Designing a minibinder against a DUF3224 protein

A tyrosine lies among several methionines on the β-sheet of the target, a DUF3224 domain-containing protein from Rhodospirillales. Together with nearby strands and a short loop, this largely nonpolar patch formed the site for an 86-residue minibinder. All structures and outcomes described here were predicted by a model, and none came from experiment.

Target sequence: MDDGTDGRATVRASGGFEVTLTPQATGEAGGGSGEGAKLGRMILDKRFQGDLEGTSEGEMLTAMAPVQGSAAYVAVERFSGTLHGRSGGFALVHRGVMDRGGQSLSITIVPDSGTGALTGIRGVMGISIAEGRHSYTLDYSLPDTPAP

Starting binder sequence: EDEEDVLYFFFDDDIYVEIDSDFEFTMGFVSDEEKEEKKRERRGLSKEELEEYLERVKRSGDERLRRKAEFLEDQLEMFELTKDLV

Co-folded model of the target and the binder:
Amino acid sequence: MDDGTDGRATVRASGGFEVTLTPQATGEAGGGSGEGAKLGRMILDKRFQGDLEGTSEGEMLTAMAPVQGSAAYVAVERFSGTLHGRSGGFALVHRGVMDRGGQSLSITIVPDSGTGALTGIRGVMGISIAEGRHSYTLDYSLPDTPAP
Amino acid sequence: EDEEDVLYFFFDDDIYVEIDSDFEFTMGFVSDEEKEEKKRERRGLSKEELEEYLERVKRSGDERLRRKAEFLEDQLEMFELTKDLV
Repeated sequence: MDDGTDGRATVRASGGFEVTLTPQATGEAGGGSGEGAKLGRMILDKRFQGDLEGTSEGEMLTAMAPVQGSAAYVAVERFSGTLHGRSGGFALVHRGVMDRGGQSLSITIVPDSGTGALTGIRGVMGISIAEGRHSYTLDYSLPDTPAP
Repeated sequence: EDEEDVLYFFFDDDIYVEIDSDFEFTMGFVSDEEKEEKKRERRGLSKEELEEYLERVKRSGDERLRRKAEFLEDQLEMFELTKDLV
């Protein structure tokens, strides 16, 4: 009956963020001497504003195909700060795929990564870019939401 | 007078690349609010100027620098692909 939420209310948070990616050495070959996809690694750092306030840090692995516009990345990052005034943290995992320019993105909260007042958090994040601004939405739930 | 220790390059409206004298580099996205400030403070070079610079490095005869230049080119391409994601 109420299996979509498991008794937990979903709340939407939104805001903006800045991101910096710092390429890292990938060993002797770099990323480009062999056939096929070129691999890479970057450190990511973010600063969030709005309903999330705080920073995150993480790592990104990439693969770039020889066909223009086709690539993929995965990333994990750890947020620390506040969400709607609740102090704590959580981790996110990303999967991004570019298929000759077409894009598919998935970002979810790593289960049981919540800390402090965010313990038990679950959710999914969306990202949009408009007019040079990076914006997010986070649809999340917490385990002790008052039940009817 | 001369800022030969650090080079800044701007790509389109949203990307910057910074290269230091040790040929280490950082890439980032700039917000709309930061664009005006960075454009006023920084003497940015174009994407074409970066390409010319990297071609000179690759022709220098130094194999280590050639590999670093090729690495930068690969990472920049990936960075441009992620500008609408991450």

In the starting design, the binder's third strand ran alongside the target's Val19 to Pro23. Its third helix lay across the target's Met42, Met60 and Met64, and its tail reached the tyrosine, target Tyr73. Each trial changed residues in the best binder so far, called the parent, and was compared with it.

Trial 1. When Asp14 was changed to His and Val86 to Trp, predicted binding stayed put. In a binder loop, His14 gained a hydrogen bond to the backbone of target Glu131. At the tail, Trp86 extended its packing to target Val19, and its backbone hydrogen bond moved from target Lys46 to His134. The third helix lost some methionine contacts, which may have offset these gains. The parent was kept.

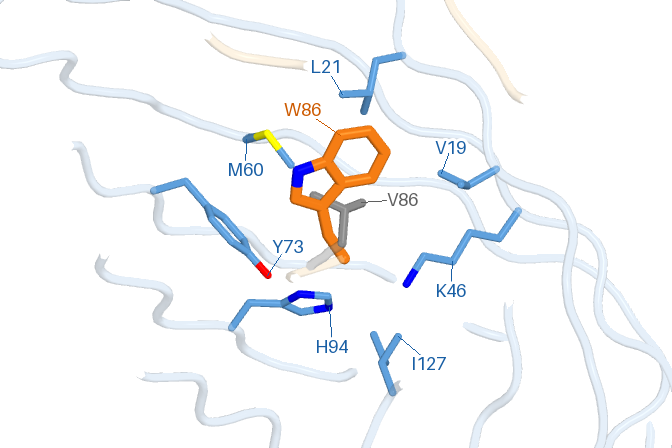
Val86 to Trp near target Val19, Leu21, Met60 and Tyr73, with the old side chain gray, the new one orange and target residues blue. These views use one predicted model apiece and draw its polar contacts as dashes; the description keeps to bonds found in a majority of the models.

Trial 2. The variant with Asp14 to Leu and Gly28 to Val was expected to bind less tightly than the parent. Asp14 had rested against target Gly132, while Gly28, in the third strand, had only grazed target Val19 and Thr20. The model could not place the variant reliably, so there were no new contacts to explain the decline. Both changes were dropped.

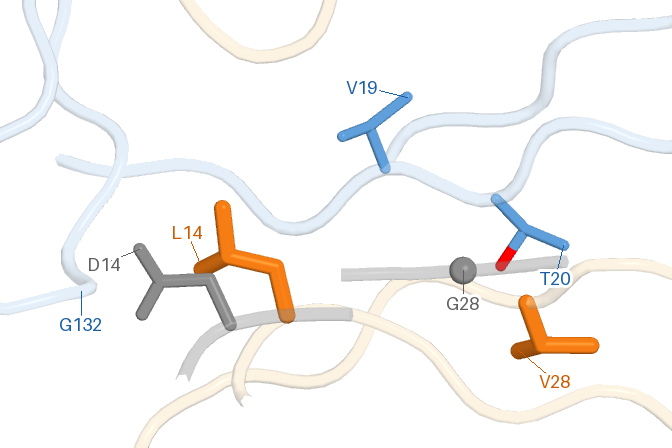
Asp14 to Leu and Gly28 to Val, with target Val19, Thr20 and Gly132.

Trial 3. For Phe79 to Asp with Thr82 to Val, no effect on affinity was expected. Both lay in the third helix. Asp79 largely gave up the phenylalanine's contact with target Leu21, whereas Val82 kept target Met60 and added Tyr73. A charge beside nonpolar residues is usually costly, but new contacts here and around binder Phe29 and Asp32 may have compensated. The parent stood.

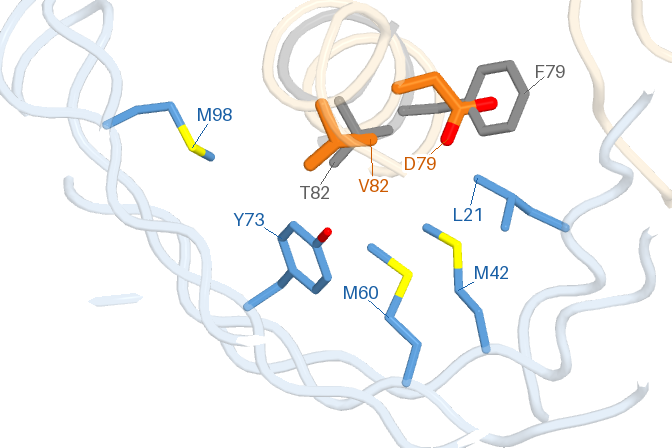
Thr82 to Val and Phe79 to Asp, with target Leu21, Met42, Met60 and Tyr73.

Trial 4. According to the model, Gln75 to Leu with Thr82 to Ile probably left affinity unaltered. Leu75 retained target Pro23 but lost Met42, and Ile82 exchanged target Met60 for Met98. Making this face of the helix more hydrophobic apparently rearranged its packing without improving it, and neither change was kept.

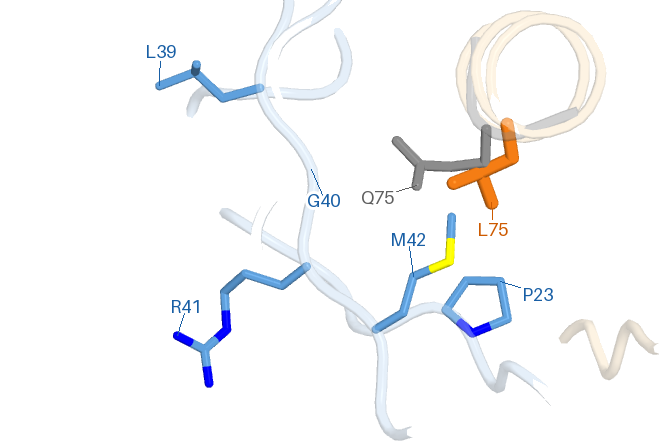
Gln75 to Leu, with target Pro23 and Met42.

Trial 5. With Met27 to His and Asp32 to Glu, predicted binding went down, and the pair was discarded. Met27 had formed a backbone hydrogen bond with target Leu21 and packed against Pro23. Asp32, in the first helix, had sat near the like charge of target Glu131. No dependable complex emerged. Histidine may have been too polar for its surroundings, although the lengthened acidic side chain could also have been responsible.

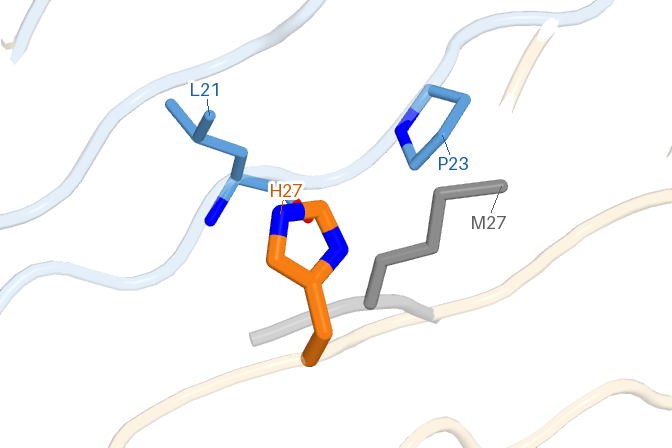
Met27 to His, with target Leu21 and Pro23.

Trial 6. A binder carrying Phe29 to Met and Asp74 to Glu was predicted to hold the target about as well as the parent. In the third strand, Met29 preserved the packing against target Val19 and His134 and added a backbone hydrogen bond to Val19. In the third helix, Glu74 maintained the salt bridge to target Lys38. Each replacement seemed to do much the same job as the original, and the parent remained.

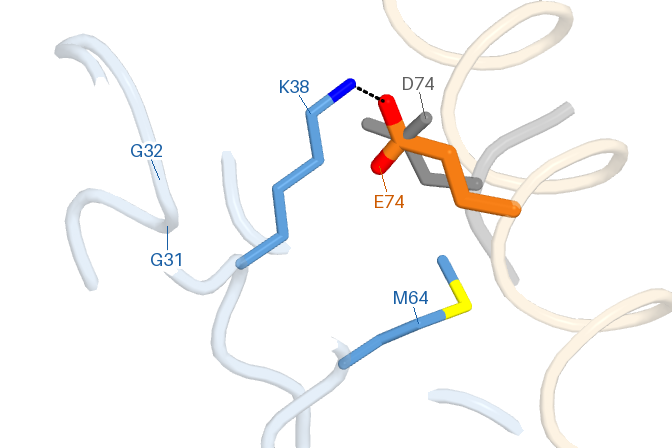
Asp74 to Glu, with target Lys38 and Met64.

Trial 7. The predicted effect of Phe25 to Val, Met78 to Arg, Leu81 to Ser and Val86 to Tyr was detrimental, and all were rejected. The original residues had covered much of the target's nonpolar surface, from Pro23 through Met64 to Tyr73. The variant's position on the target was uncertain. Arg78 was a plausible culprit, since it put a charge where methionine had nestled among target Met42, Thr62, Met64 and Ala71, but it was never tested alone.

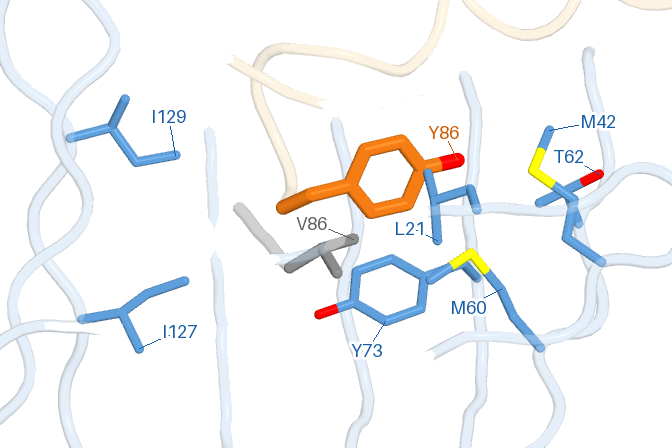
Val86 to Tyr, with target Leu21, Met60 and Tyr73.

Trial 8. Met27 to Phe with Phe29 to Ile probably boosted affinity, by the model's estimate. Phe27 kept the backbone bond to target Leu21 and the packing on Pro23, and also reached Met42. Ile29 still touched target Val19 and His134 and gained a backbone bond to Val19, while binder Ser31 formed a hydrogen bond with target Glu18. A flat ring and a strand-favoring, β-branched residue may together have seated the strand better. This variant became the parent.

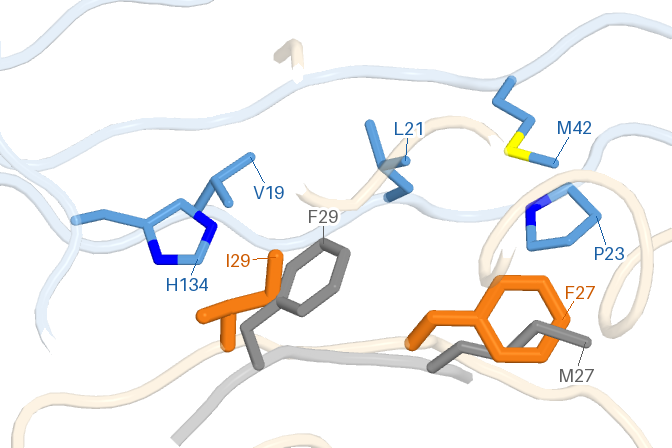
Met27 to Phe and Phe29 to Ile, with target Val19, Leu21, Pro23, Met42 and His134.

Trial 9. After Phe27 to Val and Asp84 to Ser, computed binding fell sharply. The model found no convincing arrangement of the two proteins. Valine was probably too short to cover target Pro23 and Met42 as the ring had, though the tail's Asp84 had also supplied a contact, with target Ile129. The parent was retained.

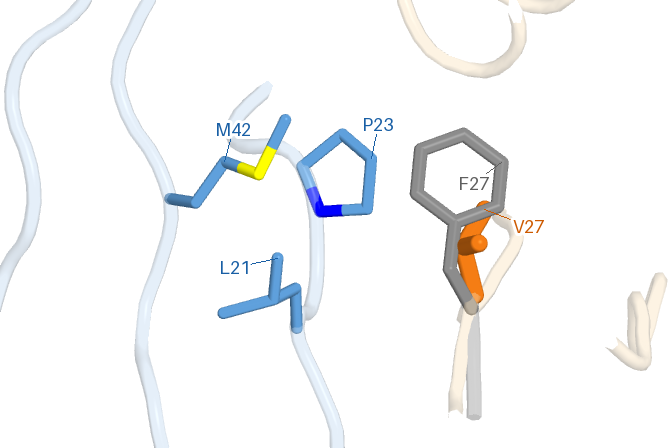
Phe27 to Val, with target Leu21, Pro23 and Met42.

Trial 10. The variant combining Phe27 to Tyr, Ile29 to Asp, Glu77 to Ile and Leu85 to Tyr was expected to bind far less tightly, and was set aside. Its placement was too doubtful for contacts to be read. Asp29 brought a charge to the position facing target Val19, and Tyr85 enlarged a residue that had fitted among target Tyr73, Met98, Gln103 and Leu105. Either could have hurt, as could Tyr27 or the replacement of Glu77 beside target Met64.

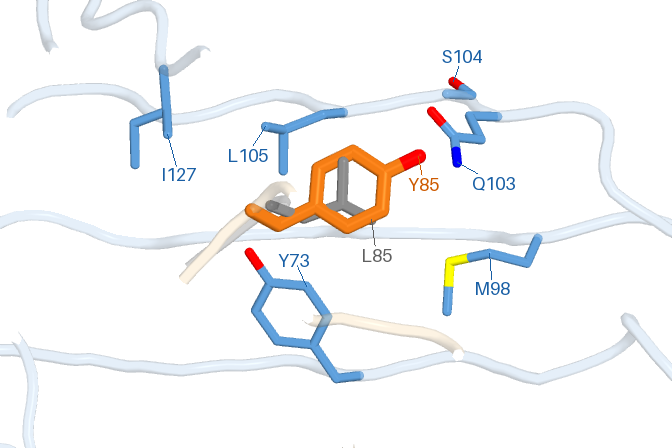
Leu85 to Tyr, with target Tyr73, Met98, Gln103 and Leu105.

Trial 11. For Ile29 to Leu with Glu34 to Asp, the expected effect on affinity was unfavorable. Leu29 made the same contacts as isoleucine. Asp34, in the first helix, no longer packed against target Glu18 but stayed near its like charge, and binder Ser31 also lost touch with Glu18. These shifts did not clearly identify a cause, and neither change was carried forward.

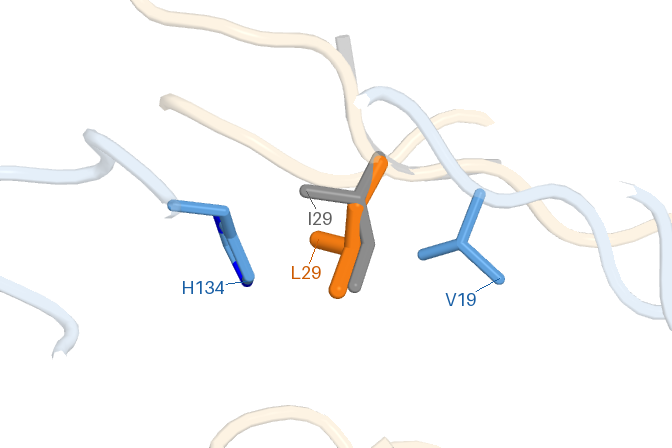
Ile29 to Leu, with target Val19 and His134.

Trial 12. In the model, Arg67 to Gln with Phe71 to Val probably lowered affinity. Both sat in the third helix, where position 67 had no stable target contact before or after. Val71 lost the ring's packing against target Pro23 and Gln24, and binder Ser31 and Met78 also shed contacts. Valine's poor fit to helices may have contributed. The parent was unchanged.

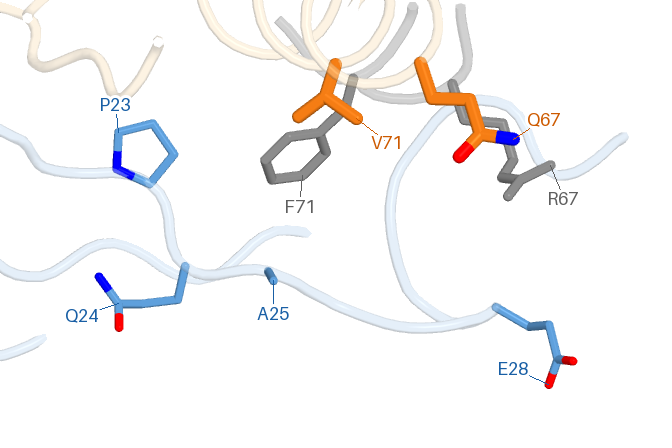
Phe71 to Val and Arg67 to Gln, with target Pro23, Gln24 and Ala25.

Trial 13. With Asp14 to Asn, Gly28 to Lys, Glu49 to Asp and Glu70 to Arg, predicted binding went up. Lys28 packed against target Thr20, which glycine had scarcely reached, and binder Phe27 added packing on target Leu21. Asn14 merely brushed the target's Glu131 to Arg133, and positions 49 and 70 made no lasting contact. The set also made the binder less negative, which may have suited an acidic target. All four changes passed into the new parent.

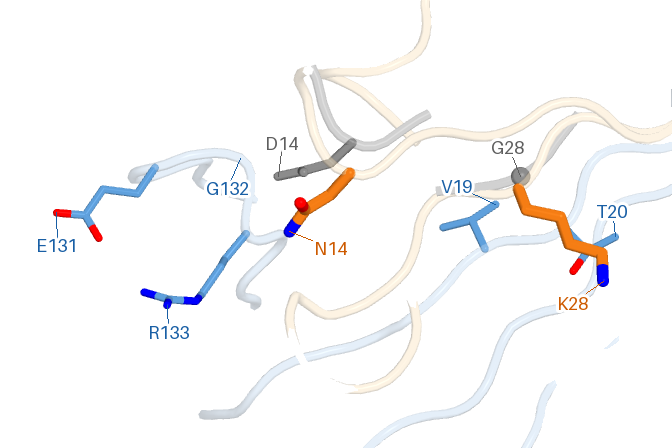
Asp14 to Asn and Gly28 to Lys, with target Val19, Thr20, Glu131, Gly132 and Arg133.

Trial 14. The variant with Asp13 to Gly and Phe27 to Ala was predicted to bind much more weakly than the parent. The loop residue Asp13 had only skimmed target Gly132. Ala27 preserved the backbone bond to target Leu21 but lost all packing against Leu21, Pro23 and Met42, suggesting that strand pairing needed the support of a substantial side chain. The pair was not kept.

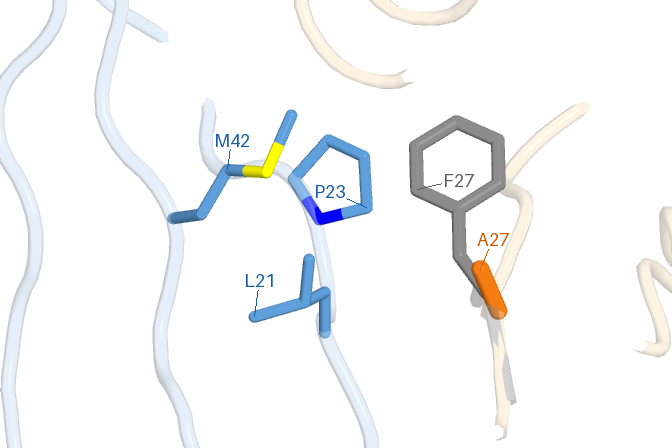
Phe27 to Ala, with target Leu21, Pro23 and Met42.

Trial 15. Taken together, Asp13 to Gln, Phe27 to Tyr, Arg70 to Ala and Phe79 to Thr had a harmful effect on predicted affinity. Tyr27 kept its backbone bond and target Pro23 but stopped packing against Leu21 and Met42, perhaps because its hydroxyl suited that nonpolar surface poorly. Thr79 still touched target Leu21, while Gln13 and Ala70 had no steady partners. Blame could not be assigned to one change, and the parent stood.

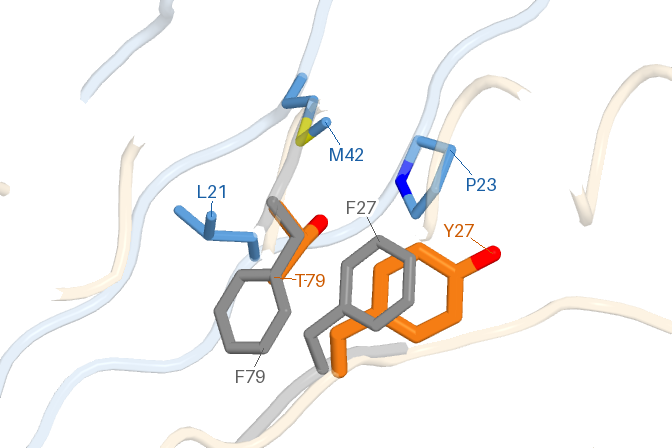
Phe27 to Tyr and Phe79 to Thr, with target Leu21, Pro23 and Met42.

Trial 16. The model indicated that Phe27 to Trp with Glu77 to Asp probably cut affinity severely. Asp77 still met target Met64. Trp27 held on to target Leu21 but lost Pro23 and Met42, and several third-helix contacts disappeared. The larger ring may have been too bulky to sit between the binder's helix and the target. Both changes were abandoned.

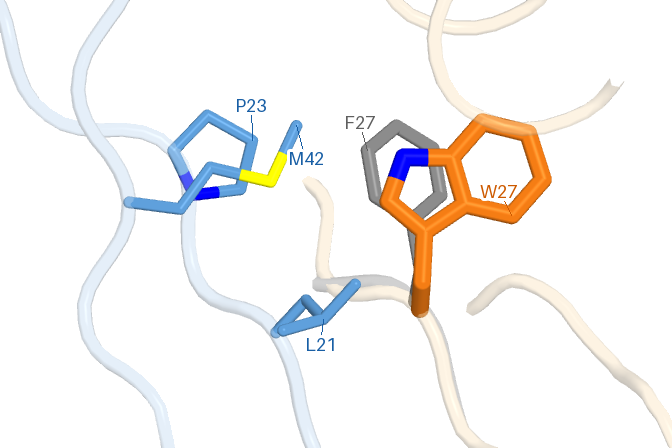
Phe27 to Trp, with target Leu21, Pro23 and Met42.

Trial 17. When Asp32 was changed to Pro and Phe71 to Met, predicted binding rose, and both were adopted. Pro32 packed against target Gly132 and Arg133, while binder Glu33 took over the salt bridge that Asp32 had by then formed with Arg133. Binder Asn14 gained a hydrogen bond to the backbone of target Gly132. Proline may have steadied the start of the first helix. Met71, like Val71 earlier, had no stable target contact, so lost ring packing alone could not explain trial 12. Binder Phe27 also lost target Met42, suggesting that this contact was dispensable.

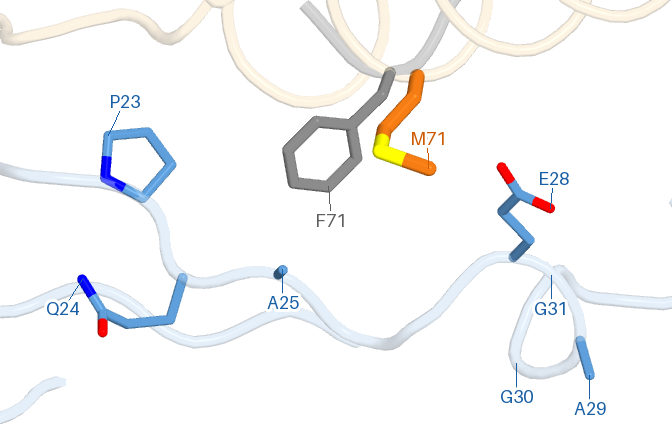
Phe71 to Met, with target Pro23, Gln24 and Ala25.

The design from trial 17 was the best overall, with a confidently modelled interface and far better predicted binding than the start. It carried Asn14, Phe27, Lys28, Ile29, Pro32, Asp49, Arg70 and Met71.

Final binder sequence: EDEEDVLYFFFDDNIYVEIDSDFEFTFKIVSPEEKEEKKRERRGLSKEDLEEYLERVKRSGDERLRRKARMLEDQLEMFELTKDLV

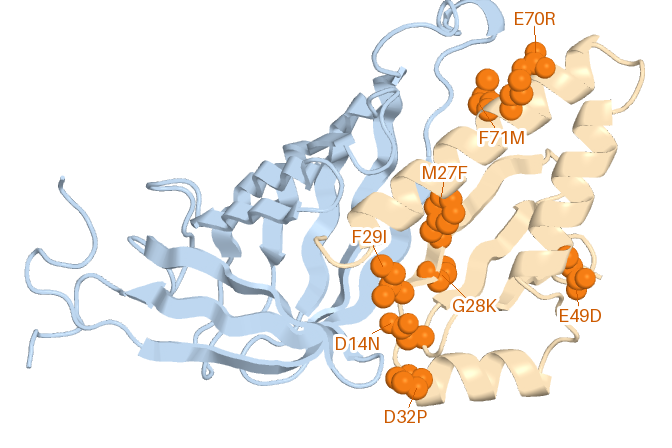
The final complex, with the target pale blue, the binder pale orange and side chains that differ from the start as orange spheres.

For this target, the predictions favored a binder strand paired with target Val19 and Leu21. The best designs had Phe at binder position 27, covering target Leu21 and Pro23, and Ile at 29, against target Val19 and His134. Variants with smaller, larger or more polar replacements for Phe27 all fared worse, although each carried other changes. Near the target's Glu131 to Arg133 loop, the favored arrangement combined binder Asn14, Pro32 and an acidic residue paired with Arg133.

On the methionine-rich sheet, the predictions favored retaining the binder's nonpolar Met78, Leu81 and Leu85, the last against target Tyr73, along with an acid at 74 for target Lys38. Binder positions 75, 79, 82 and 86 appeared more tolerant, but added hydrophobic bulk there brought no predicted gain. The changes to avoid, on this computed evidence, were shrinking or enlarging Phe27 and, less certainly, placing a charge at 29 or 78.